How can a protein grip a surface that mixes exposed aromatic rings with positive charges? Rings offer close nonpolar contact, while lysine and arginine combine greasy stems with tips that need water or polar partners. The target here is a bacterial CSD domain-containing protein, and the binder is a nanobody. All structures and binding outcomes are computational estimates, and none has been measured.

Target sequence: MVAGRVKWFSDVKGFGFIIVDGEPEDVFVHFRVIEMAGRKTLVNDQKVELEYERTEKGPFATKVIPLNKEE

Starting nanobody: QVQLQESGGGLVQAGGSLRLSCAASGNLSSSAYLGWYRQAPGKEREFVAGIRATVTYYADSVKGRFTISRDNAKNTVYLQMNSLKPEDTAVYYCAAYDLKTREDYWGQGTQVTVSS

Folding the sequences together gives this model.
Amino acid sequence: MVAGRVKWFSDVKGFGFIIVDGEPEDVFVHFRVIEMAGRKTLVNDQKVELEYERTEKGPFATKVIPLNKEE
Amino acid sequence: QVQLQESGGGLVQAGGSLRLSCAASGNLSSSAYLGWYRQAPGKEREFVAGIRATVTYYADSVKGRFTISRDNAKNTVYLQMNSLKPEDTAVYYCAAYDLKTREDYWGQGTQVTVSS
Repeated sequence: MVAGRVKWFSDVKGFGFIIVDGEPEDVFVHFRVIEMAGRKTLVNDQKVELEYERTEKGPFATKVIPLNKEE
Repeated sequence: QVQLQESGGGLVQAGGSLRLSCAASGNLSSSAYLGWYRQAPGKEREFVAGIRATVTYYADSVKGRFTISRDNAKNTVYLQMNSLKPEDTAVYYCAAYDLKTREDYWGQGTQVTVSS
């Protein structure tokens, strides 16, 4: 698992992108790999932990855990 | 610039099968995300299945029954729907998002009706 930050996420289409330090390309995230209760969605700048793979078509998240806001 | 055209919808009895096709005209990147969505009367549009490169995604309600695939040579994406249920009745839409151009495309929809 590595730390990441949501660049943007489309609730309508169910996908978006995560920025990971040291990764030059934005990491594609589909809602199906988000580990949370209820409607699986993310908000801009939300902190996450993720696993991802690199392919010739770019990096894809395989598991995303949203980090809850403390305050 | 890109146009999406769905086909393959129709009326089928419960337990039957249909194969939807979505043909893309124009220059759609091989890295584009393509997805199937559906909307039943009085309900919100919902995700059914998606594909990017070789990675596929399915809604829980269709997993194990529906299969998405892509033929890059024909610039076409398919949705094989098996073991159809009346609750699968909806207008099915094809959508594409091209990561290079950042353009969204939607098809016009095709009606699928599953009779009990």

Numbering runs sequentially along each chain, without an antibody scheme. Replacements are always in the binder, and each variant is compared with the best design so far.

## Variant 1

Problem: Classify p.Arg52Ser with p.Tyr57Ser, both in CDR2: stronger binder, weaker binder or unchanged?

Solution: Much weaker, as predicted. Arg52 lay against target Phe28 and Phe60 and hydrogen-bonded to the Lys57 backbone; Tyr57 met target Phe28, His30 and Arg32. Small serines probably cannot cover this surface, and no reliable complex emerges.

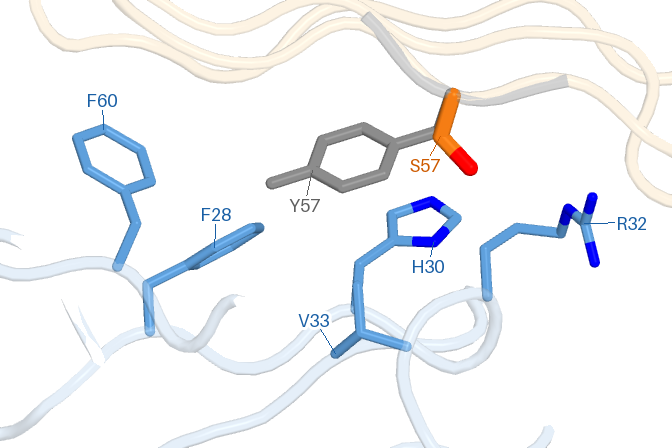
p.Tyr57Ser, overlaid on the earlier pose near target Phe28, His30 and Arg32, with the old side chain gray, the new orange and target residues blue. Only one of the repeated predictions is pictured each time, with dashes for its possible hydrogen bonds; the description keeps to bonds found in a majority of the models.

## Variant 2

Problem: What is the effect of p.Ser30Asp (CDR1) with p.Tyr57Glu?

Solution: Strongly negative, by prediction. Ser30 hydrogen-bonded to target Lys57. Acids might seem to suit target Lys57 and Arg32, but Tyr57's ring is gone and the binding mode becomes uncertain.

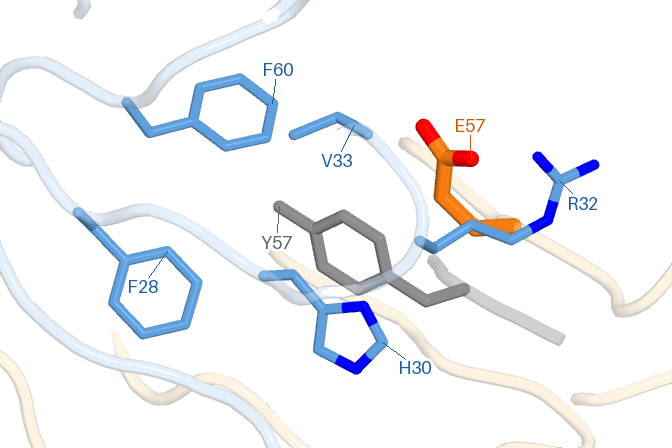
p.Tyr57Glu near target Phe28, His30 and Arg32.

## Variant 3

Problem: Characterise p.Tyr57Asn with p.Tyr58Asp in CDR2.

Solution: Very unfavourable: predicted binding suffers, with no dependable placement. Tyr58 bonded to target Arg32 through its backbone, which aspartate also has, so suspicion leans towards position 57.

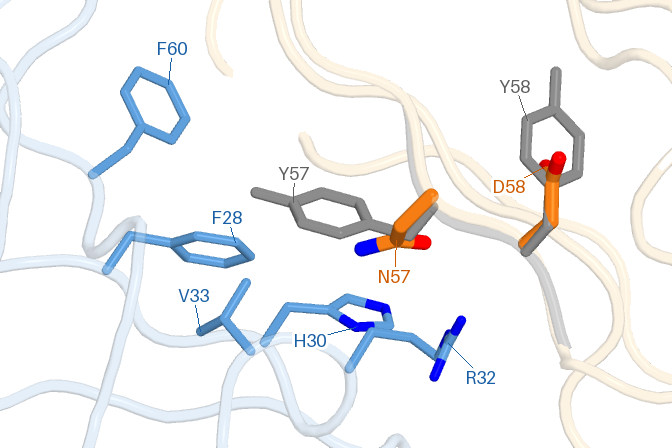
p.Tyr57Asn and p.Tyr58Asp, overlaid on the earlier pose near target His30 and Arg32.

## Variant 4

Problem: What is the likely effect of p.Tyr57Ile alone?

Solution: Likely a large loss in binding. This replacement by itself leaves the complex unresolved. Branched isoleucine is hydrophobic but presumably cannot imitate tyrosine's flat, hydroxyl-tipped ring against target Phe28, His30 and Arg32.

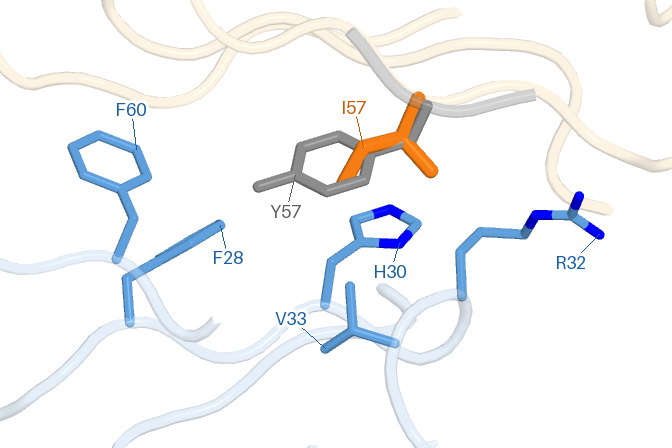
p.Tyr57Ile near target Phe28, His30 and Arg32.

## Variant 5

Problem: Does p.Ser30Glu with p.Tyr57His help or harm?

Solution: It greatly harms predicted binding, and no trustworthy arrangement appears. Histidine's smaller, more polar ring may not replace Tyr57, though Ser30, the partner of target Lys57, changes too.

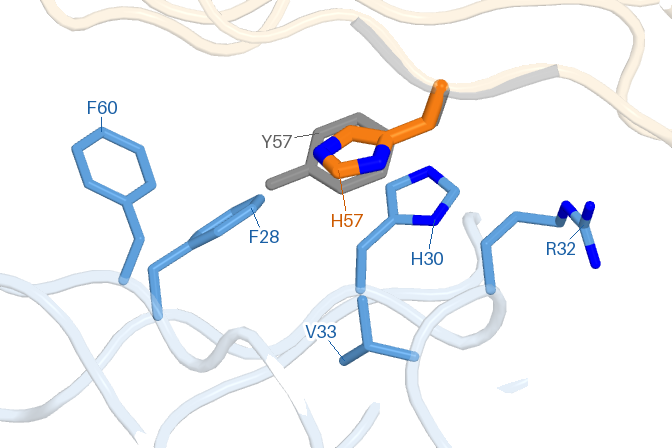
p.Tyr57His, overlaid on the earlier pose near target Phe28, His30 and Arg32.

## Variant 6

Problem: Is p.Arg52Tyr with p.Leu99Glu (CDR3) tolerated without loss of affinity?

Solution: Yes, and predicted affinity even improves. Tyr52 gives up the hydrogen bond to target Lys57 but keeps Phe28 and Phe60, plausibly suiting their rings. Glu99 retains leucine's contact with target Phe17, despite nearing negatively charged Asp26. Binder Ala53 now reaches target Thr55, and binder Ala96 makes a backbone hydrogen bond to Lys13. Credit cannot be divided; both replacements carry forward.

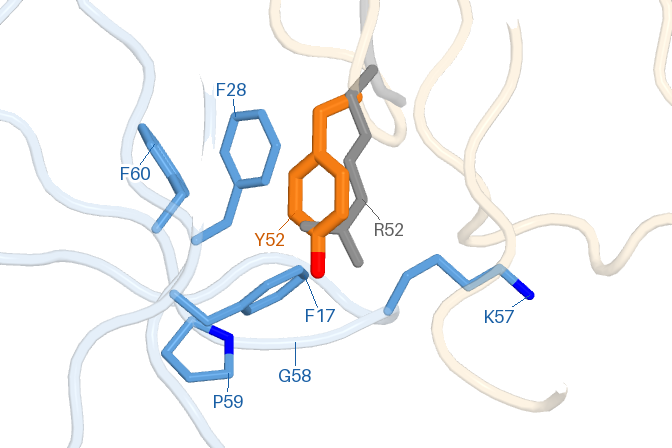
p.Arg52Tyr near target Phe28, Lys57 and Phe60.

## Variant 7

Problem: Is p.Ser30Gln with p.Tyr57His stronger, weaker or unchanged?

Solution: Far weaker, in the model, with no settled complex. Putting a neutral residue beside target Lys57 does not rescue the His57 design, which points again towards the missing tyrosine.

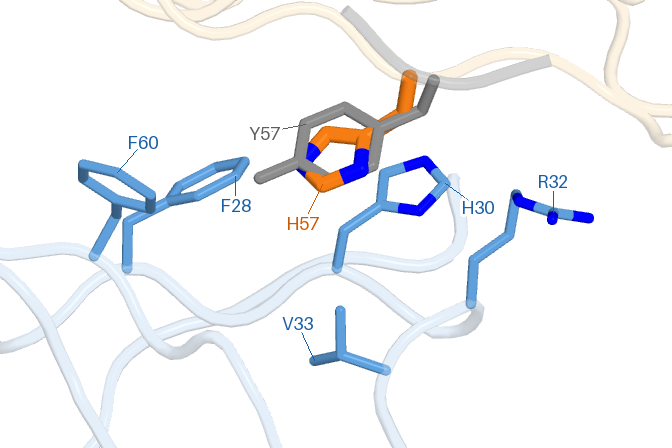
p.Tyr57His near target Phe28, His30 and Arg32.

## Variant 8

Problem: What effect does p.Tyr33Asn (CDR1) with p.Tyr52Phe have?

Solution: A sharply negative one, computationally, leaving the docking uncertain. Tyr33 rested against target Phe15, Phe28 and His30, also hydrogen-bonding to His30. Position 52 keeps a ring to offer target Phe28 and Phe60, so Asn33 is the likelier cause.

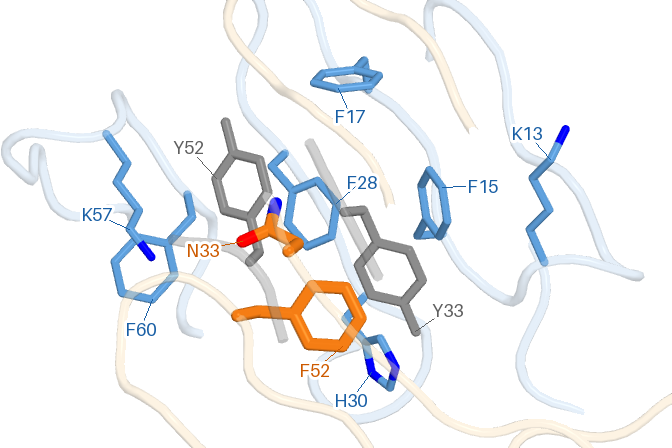
p.Tyr52Phe and p.Tyr33Asn near target Phe15, Phe28, His30 and Phe60.

## Variant 9

Problem: Characterise p.Tyr33Asn with p.Tyr57Met.

Solution: Highly unfavourable for modelled binding, again without a credible complex. Both rings that met target Phe28 and His30 are removed, and either loss could be responsible.

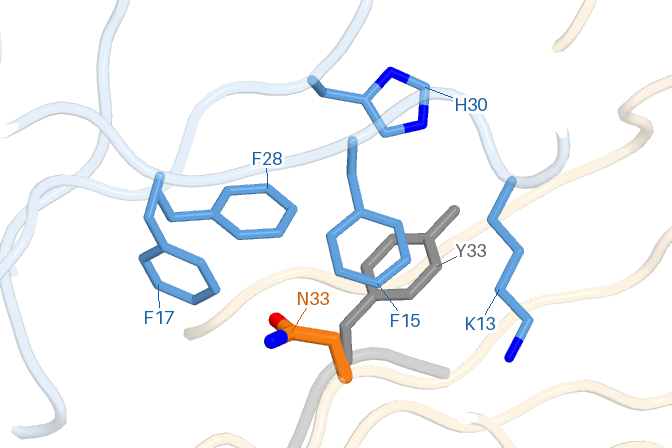
p.Tyr33Asn, overlaid on the earlier pose near target Phe15, Phe28 and His30.

## Variant 10

Problem: What is p.Ser30Gly likely to do?

Solution: Likely no real change in binding. Glycine loses the hydrogen bond to target Lys57 and makes no lasting contact, so that bond seems dispensable. Ser30 stays.

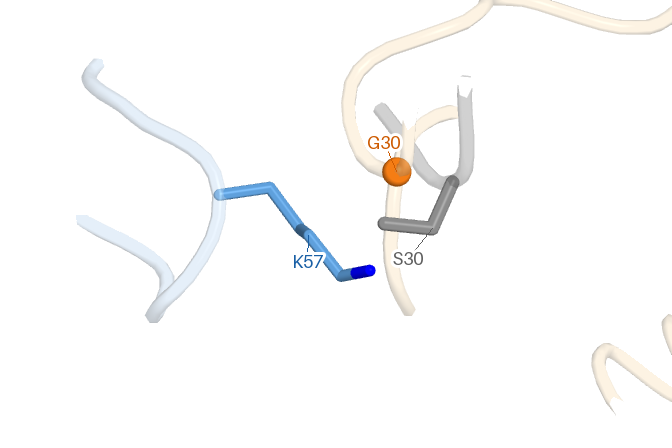
p.Ser30Gly near target Lys57.

## Variant 11

Problem: Does p.Tyr52Trp with p.Tyr97His (CDR3) help or harm?

Solution: It helps predicted binding. Trp52 keeps target Phe28 and Phe60 and extends to Gly58 and Pro59. His97 holds target Trp8 and Phe15 but releases Phe17, while binder Glu99 gains contact with Trp8. Tryptophan's broader face is a plausible explanation, though untested alone. Both replacements are kept.

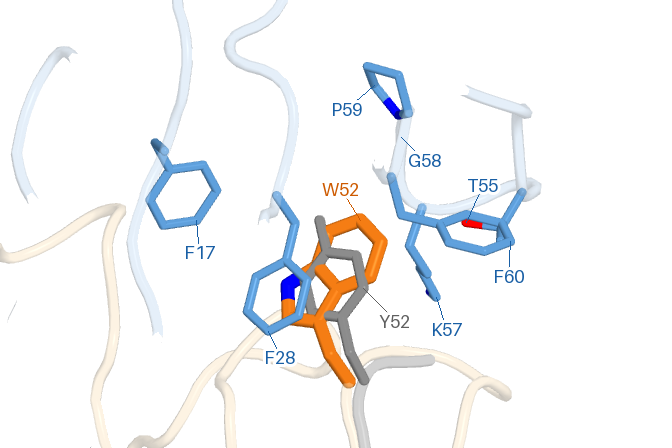
p.Tyr52Trp near target Phe28, Gly58, Pro59 and Phe60.

## Variant 12

Problem: Is p.Tyr58Lys tolerated without loss of affinity?

Solution: Yes, with predicted affinity about unchanged. The hydrogen bond to target Arg32 survives, since it uses the binder's backbone. The replacement is not adopted.

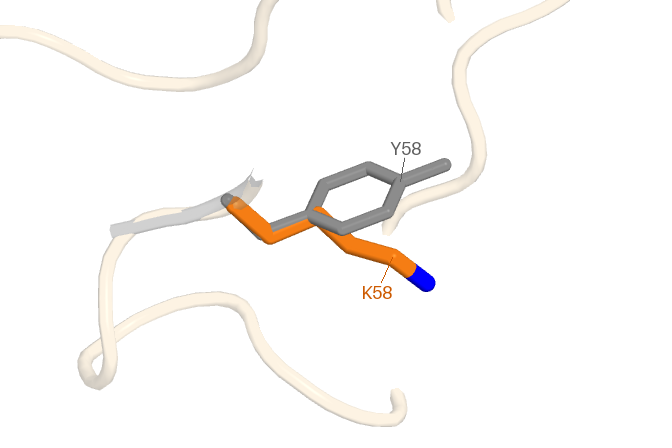
p.Tyr58Lys, with no target residue close enough to draw.

## Variant 13

Problem: Is p.Tyr58Met stronger, weaker or unchanged?

Solution: Essentially unchanged, by prediction. The same backbone bond to target Arg32 persists, suggesting that this side chain contributes little. Tyr58 stays.

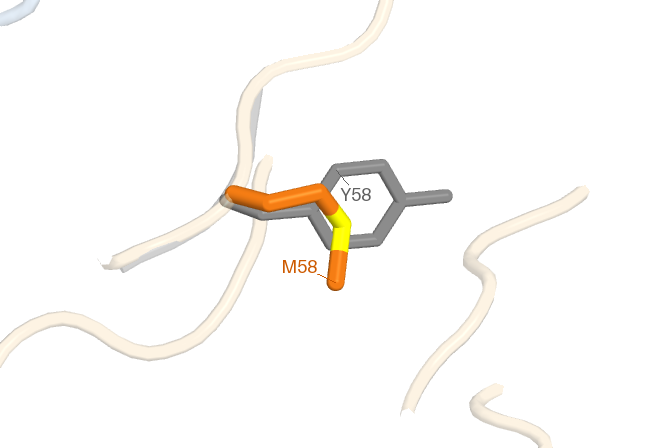
p.Tyr58Met, with no target residue close enough to draw.

## Variant 14

Problem: What is the predicted effect of p.Ser30Ile?

Solution: Negative. Isoleucine leans against target Lys57 instead of hydrogen-bonding, and binder Glu99 loses contact with target Trp8. Since glycine also lacks the bond and is tolerated, branched bulk is the more plausible problem. Ser30 stays.

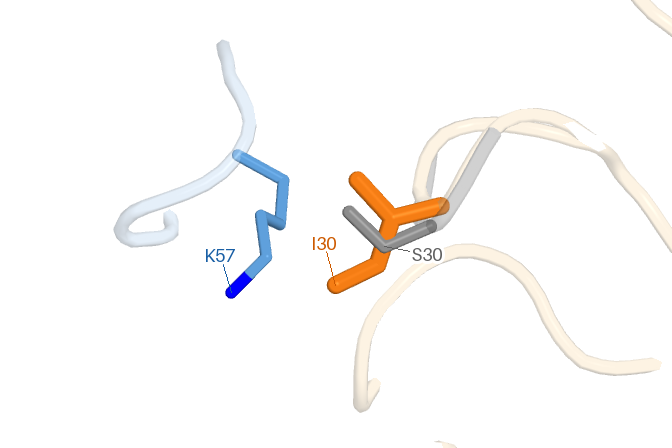
p.Ser30Ile near target Lys57.

## Variant 15

Problem: Characterise p.Ser31Asp (CDR1) with p.Ala53Gly (CDR2).

Solution: Unfavourable: computed binding suffers. Asp31 sits against target Lys57, which serine only grazed, but forms no salt bridge. Gly53 loses alanine's contact with target Thr55 and most of that with Lys57. The missing methyl may matter, but neither replacement is isolated, and neither is kept.

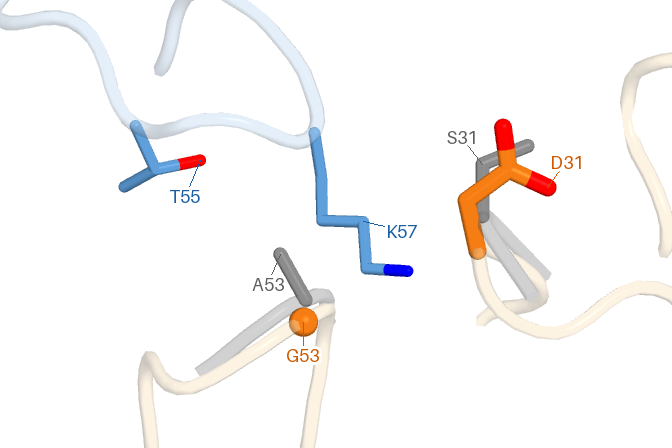
p.Ala53Gly and p.Ser31Asp near target Thr55 and Lys57.

## Variant 16

Problem: What is the likely effect of p.Val55Gly in CDR2?

Solution: Likely a loss in binding. Valine's nonpolar contact with target Phe60 disappears, as do binder Tyr33's contact and hydrogen bond with target His30. Val55 may therefore steady the wider interface, and it stays.

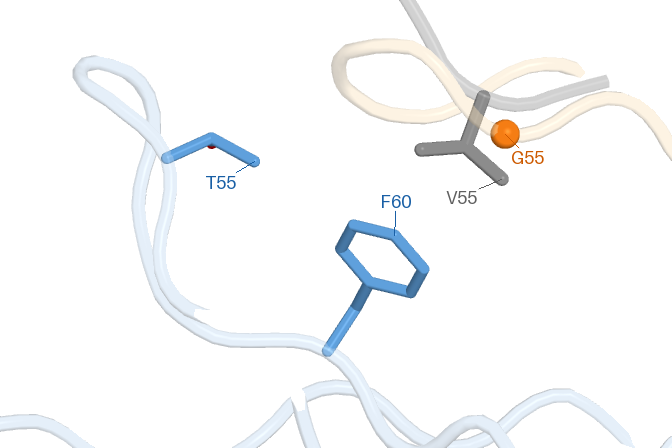
p.Val55Gly near target Thr55 and Phe60.

## Variant 17

Problem: Does p.Glu103Gly in CDR3 help or harm?

Solution: It helps, according to the prediction, and is kept. Neither residue touches the target consistently, so the contacts do not explain the gain; altered loop flexibility is one possibility.

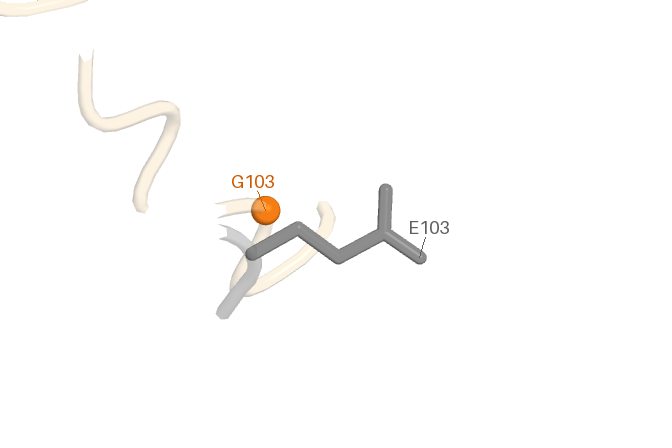
p.Glu103Gly, with no target residue close enough to draw.

## What the target wants

The best design overall is variant 17, carrying p.Arg52Trp, p.Tyr97His, p.Leu99Glu and p.Glu103Gly. It is predicted to bind far better than the starting nanobody, with a confidently modelled interface.

Final sequence: QVQLQESGGGLVQAGGSLRLSCAASGNLSSSAYLGWYRQAPGKEREFVAGIWATVTYYADSVKGRFTISRDNAKNTVYLQMNSLKPEDTAVYYCAAHDEKTRGDYWGQGTQVTVSS

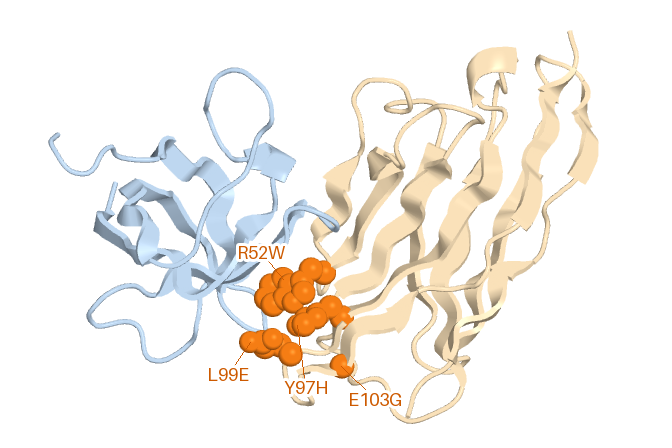
The final complex, with the target pale blue, the binder pale orange and side chains that differ from the start as orange spheres.

The predictions favor broad aromatic side chains over the target's exposed rings. Binder Tyr57 covers target Phe28, His30 and Arg32, and every variant lacking it fares far worse. Binder Tyr33 covers Phe15, Phe28 and His30, though it is only ever replaced alongside another residue. Binder Trp52 spans Phe28 and the Lys57 to Phe60 stretch, flanked by small nonpolar Ala53 and Val55.

Polar partners complete the modelled interface. In CDR3, His97 meets target Trp8 and Phe15, while Glu99 lies against Trp8 and Phe17, hydrogen-bonds to Trp8 and forms a salt bridge with Lys7. Binder Asp60 and Asp104 pair with target Arg32 and Lys13 respectively, although their importance is untested.

The predictions also favor a small residue at binder position 30 and glycine at 103, and they allow lysine or methionine at 58. They argue against replacing Tyr57 or Tyr33, putting branched bulk at 30, trimming Val55 to glycine, or assuming that an acid will help simply because a positive charge is nearby.